An isoleucine sits on a helix of the bacterial phosphocarrier protein HPr, offering a greasy side chain among small, polar serines. HPr is our target, and the binder is a nanobody modelled against that patch.

Target sequence: MYTEKIVIKNKTGLHARPASELVELSSKFQSEIILMVEDDDEVNAKSIISVLSGGIMPDTEVLLQVEGTDEKEAGAALSEFLHNLPD

Starting nanobody: DVQLVESGGGLVQAGGSLRLSCAASGFGFSGHPLYWGRQAPGKGREWVSDIESENSEPYYASSVKGRFTISRDNAKNTLYLQMNNLKPEDTALYYCVKVIMGDDGGFERVWGQGTQVTVSS

Computed backbone of the complex, before any changes:
């Protein structure tokens, strides 16, 4: 399983366009892709509804968890995306 | 008027099953995303499960995966949650939620009043 702690640094957090782009990228991979937020909140990165319901704001620390046959490739891609979120 | 009316909650022993329903009105049901959320005593609201359309892949929180099944019936404007093998930690107010994009580019949610699920040990 690929895991990494990432702080969300873009202006809007994971809302609107960043949320849609996260879902589109995540859907390209076979692996399960989960973002955990400190207060037991879980977001499935393949569901736009889940991502939006998480309300992830700027400066939120998330734990990226990726598990599957392509987890190394997916983890690297998601890490790069989350570190370079558009404004 | 958008209305979301949940039903099917109640008191059940651990290991039991319940089926929740959410009757929706006042909007084009088949074109709108909906989800089930819950709020346990003393905790915040959490996402439980969603499904985009009748034939879409459903998504579940890890704590309920394999035990809960979401479905929707667009002909009846109804969202369902089948809950099996219930545990005391599933005790919560369960509500359905409609997602709406707001005028300022944000998103908003319309909440039902919820239906109480209480699981005794």
């Amino acid at each position: 399983m690929y895991t990494e702690k990432i702080v969300i640094k873009n202006k809007t957090g994971l809302h609107a366009r960043p949320a849609s782009e996260l879902v589109e990228l995540s859907s390209k991979f076979q692996s399960e892709i989960i973002l955990m937020v400190e207060d037991d909140d879980e977001v499935n990165a393949k569901s736009i509804i889940s991502v939006l319901s998480g309300g992830i704001m700027p400066d939120t620390e998330v734990l990226l968890q990726v598990e599957g046959t392509d987890e190394k490739e997916a983890g690297a891609a998601l890490s790069e995306f989350l570190h370079n979120l558009p404004d | 008027d958008v209305q979301l009316v949940e039903s099917g909650g109640g008191l059940v022993q651990a290991g039991g099953s319940l089926r929740l329903s959410c009757a929706a009105s006042g909007f084009g049901f088949s074109g709108h995303p909906l989800y089930w959320g819950r709020q346990a005593p003393g905790k915040g609201r959490e996402w439980v499960s969603d499904i985009e359309s009748e034939n879409s892949e459903p998504y579940y929180a890890s704590s309920v995966k394999g035990r809960f099944t979401i479905s929707r019936d667009n002909a009846k404007n109804t969202l369902y949650l089948q809950m099996n093998n219930l545990k005391p930690e599933d005790t919560a107010l369960y509500y359905c939620v409609k997602v709406i994009m707001g005028d300022d580019g944000g998103f908003e949610r319309v909440w039902g009043q919820g239906t109480q699920v209480t699981v005794s040990s």

Every structure and binding outcome here is predicted by computer, and none is measured. Residues are numbered sequentially along each chain, without an antibody numbering scheme.

The isoleucine is the target's I49, and the binder's P33, Y35 and D50 gather around it. The binder's F107 meets target L52 and S53, while its framework W47 lies across target N44, S50 and S53. This nanobody is our first working design, and each mutant is built from, and compared with, the working design of the moment.

## Aromatics at 34 and 50

Does L34F/D50W retain, exceed or fall short of the starting design's predicted binding? It falls far short. In CDR2, D50 hydrogen-bonds to target S47 and rests against I49, which L34 in CDR1 only grazes. The mutant has no reliable docking. Tryptophan may be too bulky for the aspartate's place, though either substitution could be responsible.

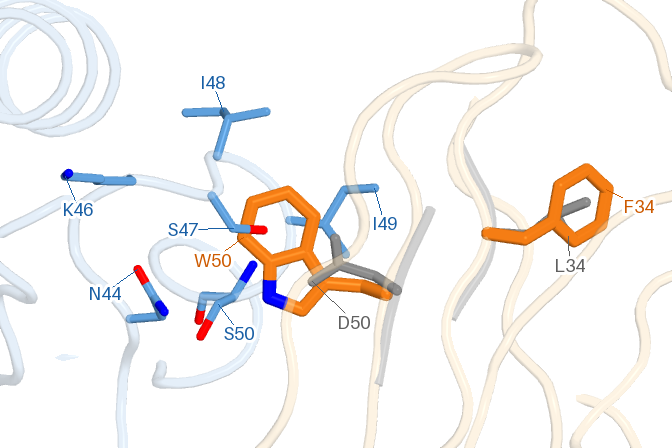
L34F/D50W is laid onto the earlier pose, with old side chains gray, new ones orange and target residues, including S47, I49 and S50, blue. Only one of the repeated predictions is pictured each time, with dashes for its possible hydrogen bonds; a bond that most other predictions lack is treated as absent in the text.

## Methionine at 35, phenylalanine at 50

Does Y35M/D50F do anything to predicted binding? Yes, it weakens it greatly. The ring of Y35 in CDR1 normally covers target I49 and S53. This mutant gives up both that ring and the hydrogen-bonding aspartate, and cannot be placed with confidence. Greasy side chains alone do not seem to satisfy this patch.

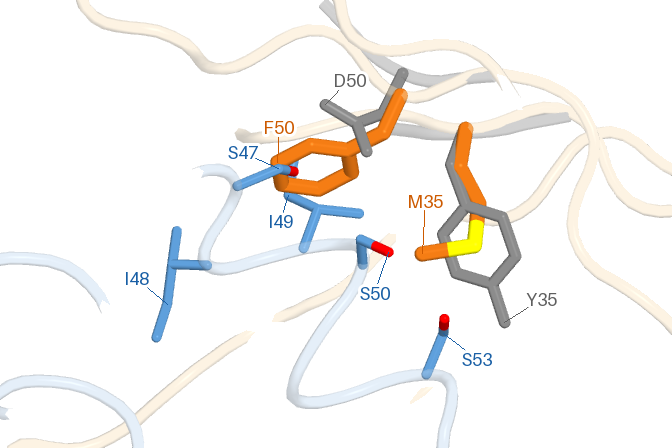
Y35M/D50F is overlaid on the earlier pose, beside target S47, I49 and S53.

## Conservative changes in CDR3

Is F107Y/R109K expected to bind worse? Yes, much worse. F107 leans on target L52 and S53, while R109 just brushes that serine. A new hydroxyl could be costly beside a leucine, but no dependable complex emerges, and this pair does not separate the two effects.

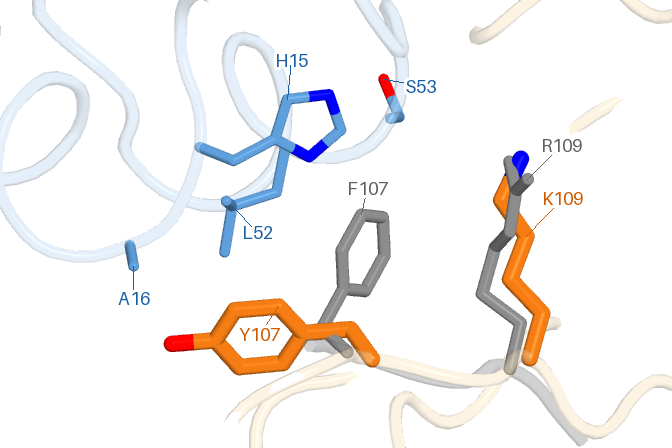
F107Y/R109K is set on the earlier pose, with target H15, A16, L52 and S53.

## Two positions in CDR1

Does P33L/Y35N match, beat or trail the working design? In the prediction it trails by a wide margin. Both original residues touch target I49, and the mutant's placement is uncertain. Small, polar asparagine is plausibly a poor stand-in for a broad ring, although the leucine may contribute.

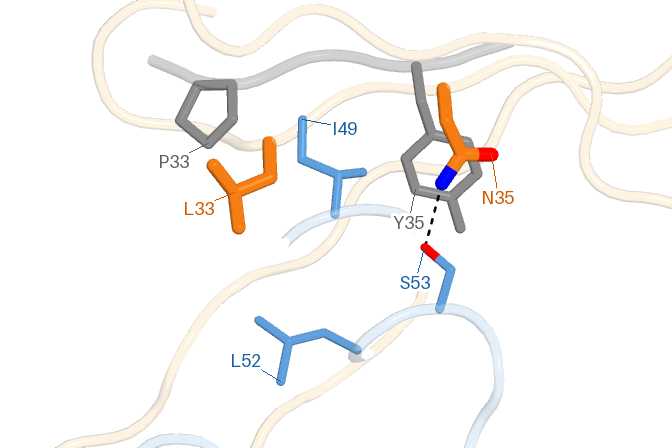
P33L/Y35N is shown with target I49, L52 and S53.

## Asparagine at 32, tyrosine at 33

Does H32N/P33Y change modelled binding at all? Yes, it strengthens it. Where proline reaches only target I49, tyrosine spreads over I48, I49 and L52, and the binder's M101 also gains a contact with target A16. Position 32 makes no lasting contact either way. Covering more hydrophobic surface is the likely explanation, though the tyrosine is not tested alone. Both substitutions enter the working design.

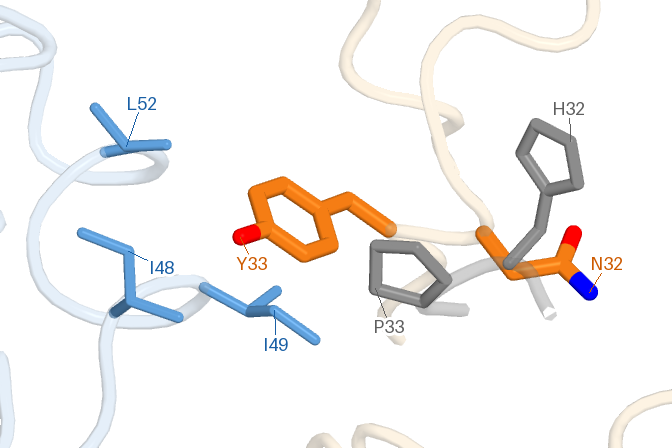
H32N/P33Y appears beside target I48, I49 and L52.

## The hydroxyl at 59

Is Y59F going to bind worse? Yes, that is the prediction. Y59 in CDR2 lies along target N44, K46 and S47 and hydrogen-bonds to the K46 backbone. Phenylalanine stays against K46 and S47 but loses that bond and the N44 contact. Since only the hydroxyl is removed, we can infer that it helps fasten the ring to this loop.

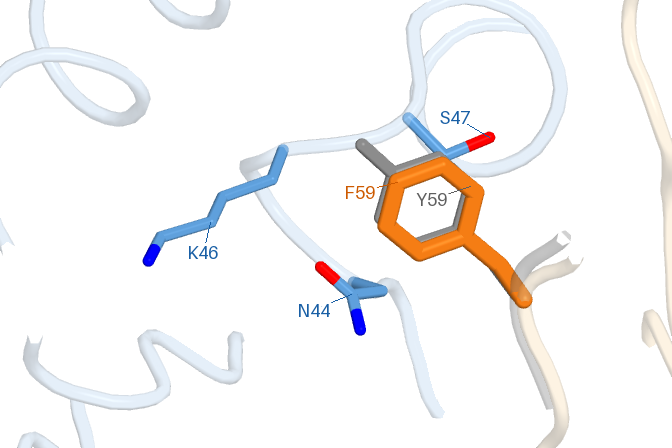
Y59F is shown with target N44, K46 and S47.

## Larger at 35, smaller at 59

Where does Y35W/Y59G stand against the working design? Its predicted binding is far weaker, and the nanobody docks differently. W35 leaves target I49 and S53 and merely skims E42, while G59 keeps none of the tyrosine's contacts. Crowding at one position and a lost anchor at the other could both drive the shift.

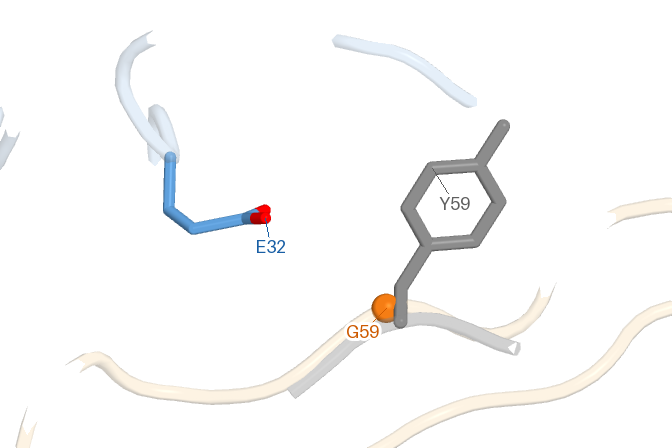
Y59G is shown with target E32, the old binder laid onto the new pose.

## Histidine at 35, isoleucine at 52

Does Y35H/E52I make any difference to computed binding? Yes, it weakens it. H35 still meets target I49 and S53, and I52 meets I49 just as the glutamate does. With the same partners before and after, the contacts do not explain the loss.

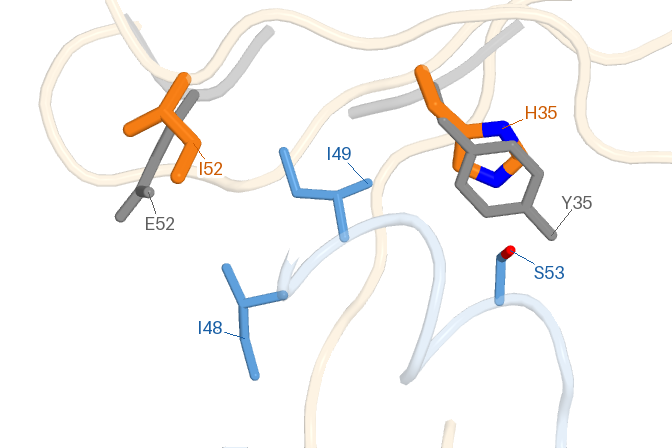
Y35H/E52I appears with target I48, I49 and S53.

## A shorter acid at 52

Should we expect E52D to bind worse? Yes, the prediction is far worse. E52 in CDR2 rests against target I49, and with aspartate no trustworthy pose is found. The charge is unchanged, so the loss may reflect shorter reach or an altered loop shape.

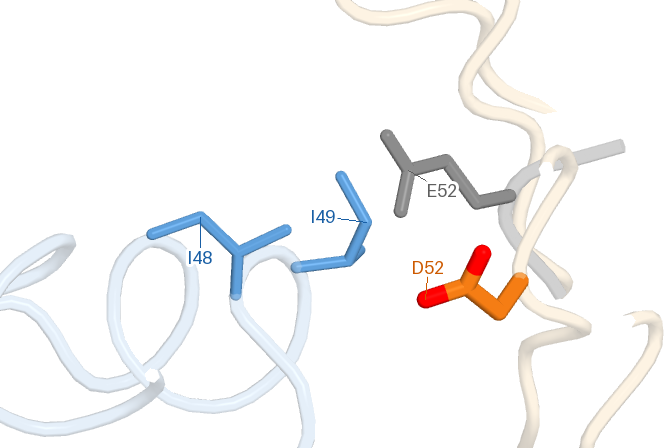
E52D is shown beside target I48 and I49.

## Valine at 50, leucine at 105

Does D50V/G105L keep, raise or lower predicted binding? It lowers it sharply. In the working design, D50 hydrogen-bonds to target S47 and the backbone of S50, and the backbone of G105 in CDR3 bonds to target H15. The mutant has no convincing docking. Valine's side chain cannot make those aspartate bonds, and leucine may restrict the loop, so either could be at fault.

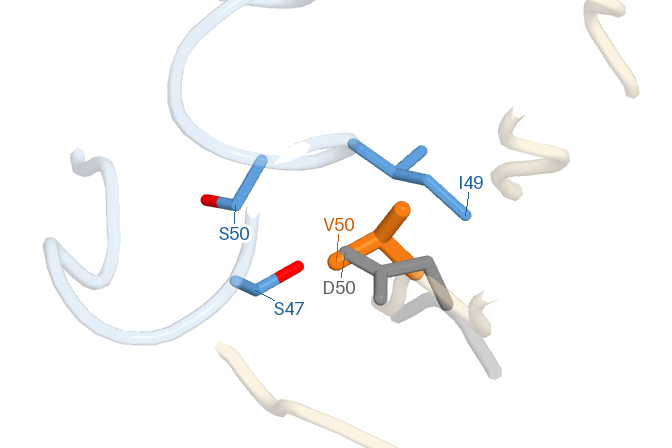
D50V is laid onto the earlier pose, with target S47, I49 and S50.

## Threonine at 58, alanine at 108

Does P58T/E108A do anything to binding? Yes, it is predicted to weaken it severely. Neither P58 in CDR2 nor E108 in CDR3 holds a steady contact, yet the mutant cannot be placed reliably. Contacts offer no explanation, though these residues might help position their binder neighbours Y59 and F107.

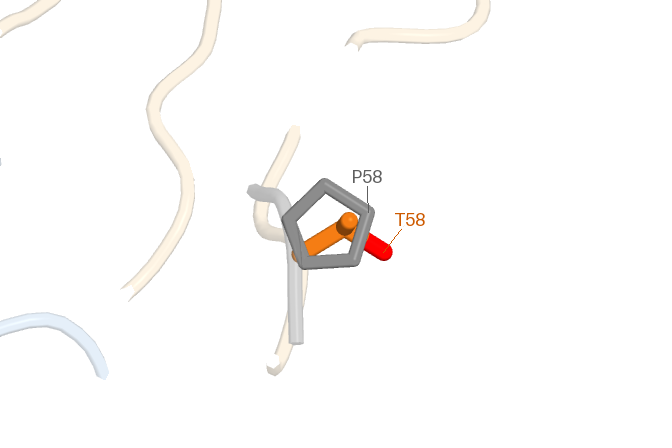
P58T is shown with no target residue near enough to draw.

## A side chain at 106

Is G106I going to bind worse? No, better, according to the prediction. Neither glycine nor isoleucine at this CDR3 position touches the target consistently at this stage, so contacts do not account for the gain. A branched residue might stiffen the loop in a useful shape. I106 is carried forward.

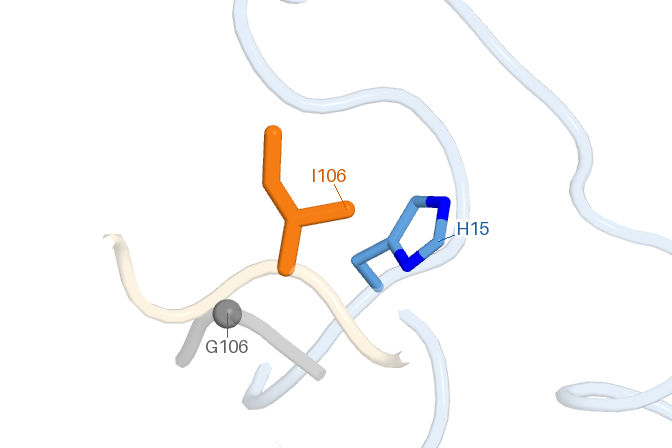
G106I appears with target H15.

## Valine at 34, glutamate at 101

Does L34V/M101E equal, surpass or fall below the working design? Its computed binding falls far below, with no well-defined complex. L34 hardly reaches target I49, and M101 in CDR3 now has no stable contact. The cause may lie within the nanobody's own structure, but the contacts leave it open.

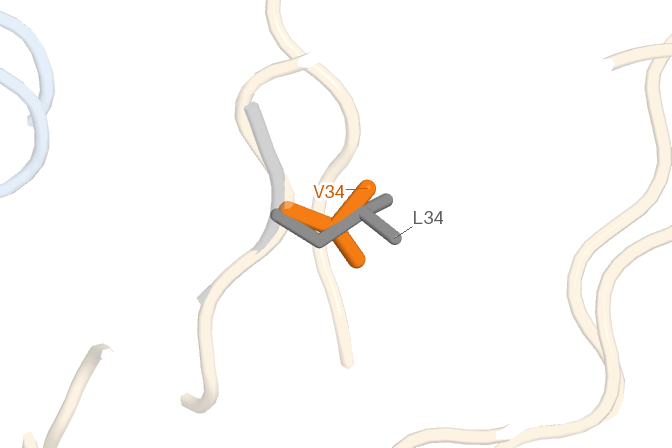
L34V is overlaid on the earlier pose, with no target residue close enough to draw.

## Asparagine at 53

Does S53N, in the binder's CDR2, affect predicted binding at all? Not really, it is about neutral. Neither side chain engages the target steadily, which fits the result. The working design keeps its serine.

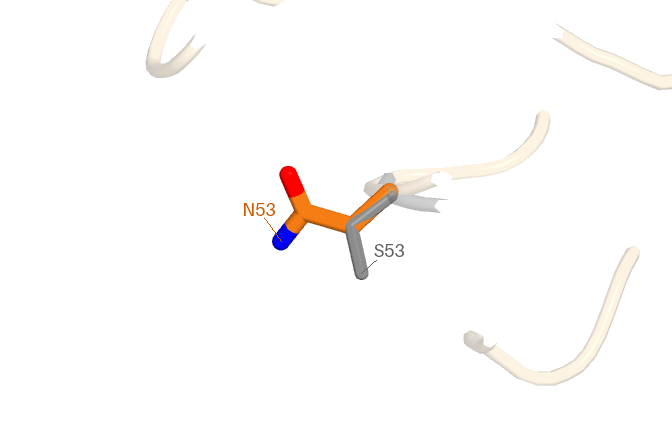
The binder's S53N is shown with no target residue within drawing range.

## The rings at 35 and 107

Is Y35Q/F107I predicted to bind worse? Yes, far worse. Y35 covers target I49 and S53, and F107 now sits against target A16 and L52. With both rings gone, the docking becomes uncertain. Their flat surfaces probably matter, but we cannot divide the loss between them.

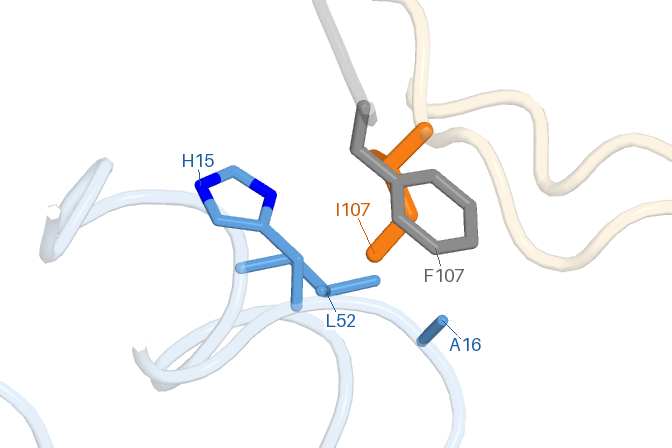
F107I is set on the earlier pose, beside target H15, A16 and L52.

## The two ends of CDR3

Does V99L/R109K retain, exceed or fall short of the working design's modelled binding? It exceeds it. V99 touches target L52, and the longer leucine reaches I49 as well. K109 preserves the arginine's hydrogen bond to the backbone of target S53 and also settles against that residue. Either closer fit could help, and both substitutions are kept. R109K also appears in the much weaker F107Y/R109K, which casts suspicion on F107Y, although the backgrounds differ.

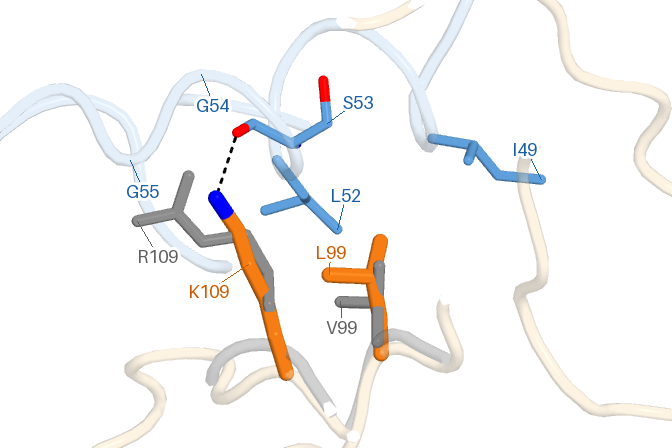
V99L/R109K is shown with target I49, L52, S53, G54 and G55.

## Isoleucine at 59, alanine at 105

Does Y59I/G105A alter predicted binding? Yes, it weakens it. I59 still touches target N44 and S47 but loses both the packing against K46 and the bond to its backbone. Position 105 only brushes target H15 and A16, before and after. The lost bond echoes Y59F, making position 59 the likelier cause.

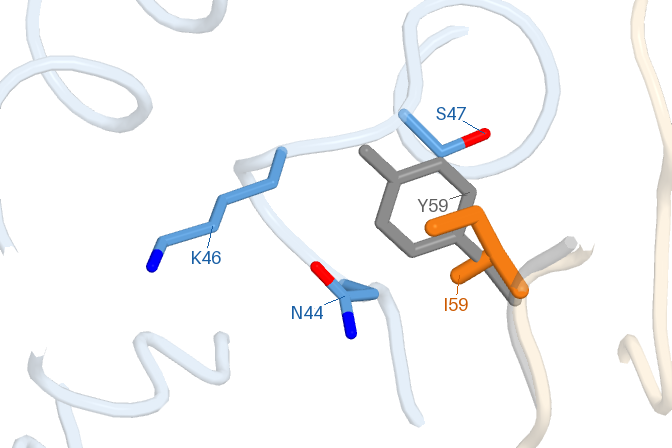
Y59I appears with target N44, K46 and S47.

## Isoleucine at 29, glutamate at 101

Is F29I/M101E going to bind worse? No, it is predicted to bind better. Position 29 in CDR1 has no persistent contact in either form, and E101 gains only a faint touch on target A16. In the binder's framework, however, E46 now meets target D41 and W47 meets target E42, which suggests a small resettling that we cannot assign to either substitution. Both are kept. Since E101 is tolerated here, L34V becomes the likelier culprit in L34V/M101E.

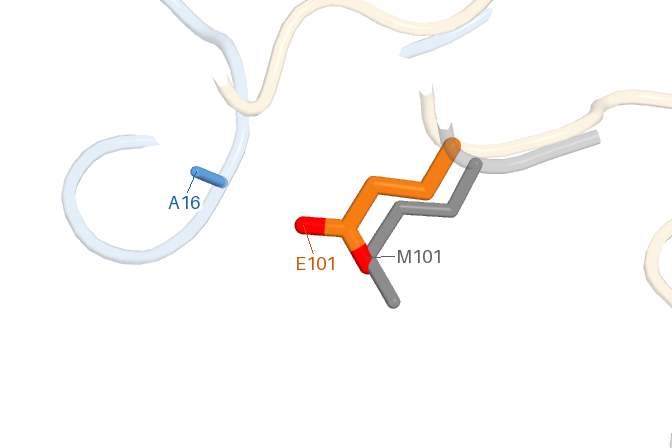
M101E is shown beside target A16.

## What HPr asks of a binder

The best design carries F29I/H32N/P33Y/V99L/M101E/G106I/R109K. It is predicted to bind far better than the start, and its interface is modelled with confidence.

Final nanobody: DVQLVESGGGLVQAGGSLRLSCAASGFGISGNYLYWGRQAPGKGREWVSDIESENSEPYYASSVKGRFTISRDNAKNTLYLQMNNLKPEDTALYYCVKLIEGDDGIFEKVWGQGTQVTVSS

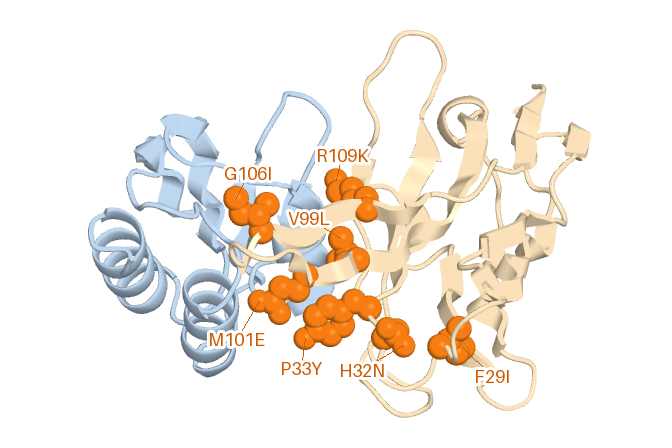
The whole final complex shows the target in pale blue and the binder in pale orange, with side chains that differ from the start as orange spheres.

So what do the predictions favor? On the target's helix, they favor broad cover of I48, I49 and L52 by rings and aliphatic side chains, supplied here by the binder's Y33, Y35, L99 and F107. At binder position 52, also against target I49, they prefer glutamate to the shorter aspartate.

Around that patch they favor well-placed hydrogen bonds: a small acid at binder position 50 for target S47 and the S50 backbone, a tyrosine at 59 for the target's K46 backbone, and a long donor such as lysine at 109 for the target's S53 backbone. The framework's W47 and S62 extend the interface around target E42, while binder residues 105 to 107 meet target H15 and A16.

They disfavor removing the hydroxyl at 59 or shortening E52, each shown by a single substitution. Every mutant that replaces the binder's L34, Y35 or D50 also fares worse, though always with a second change alongside. The safest course they suggest is to add hydrophobic cover around target I49 and L52 while keeping the binder's Y35 ring and the hydrogen bonds of its D50 and Y59.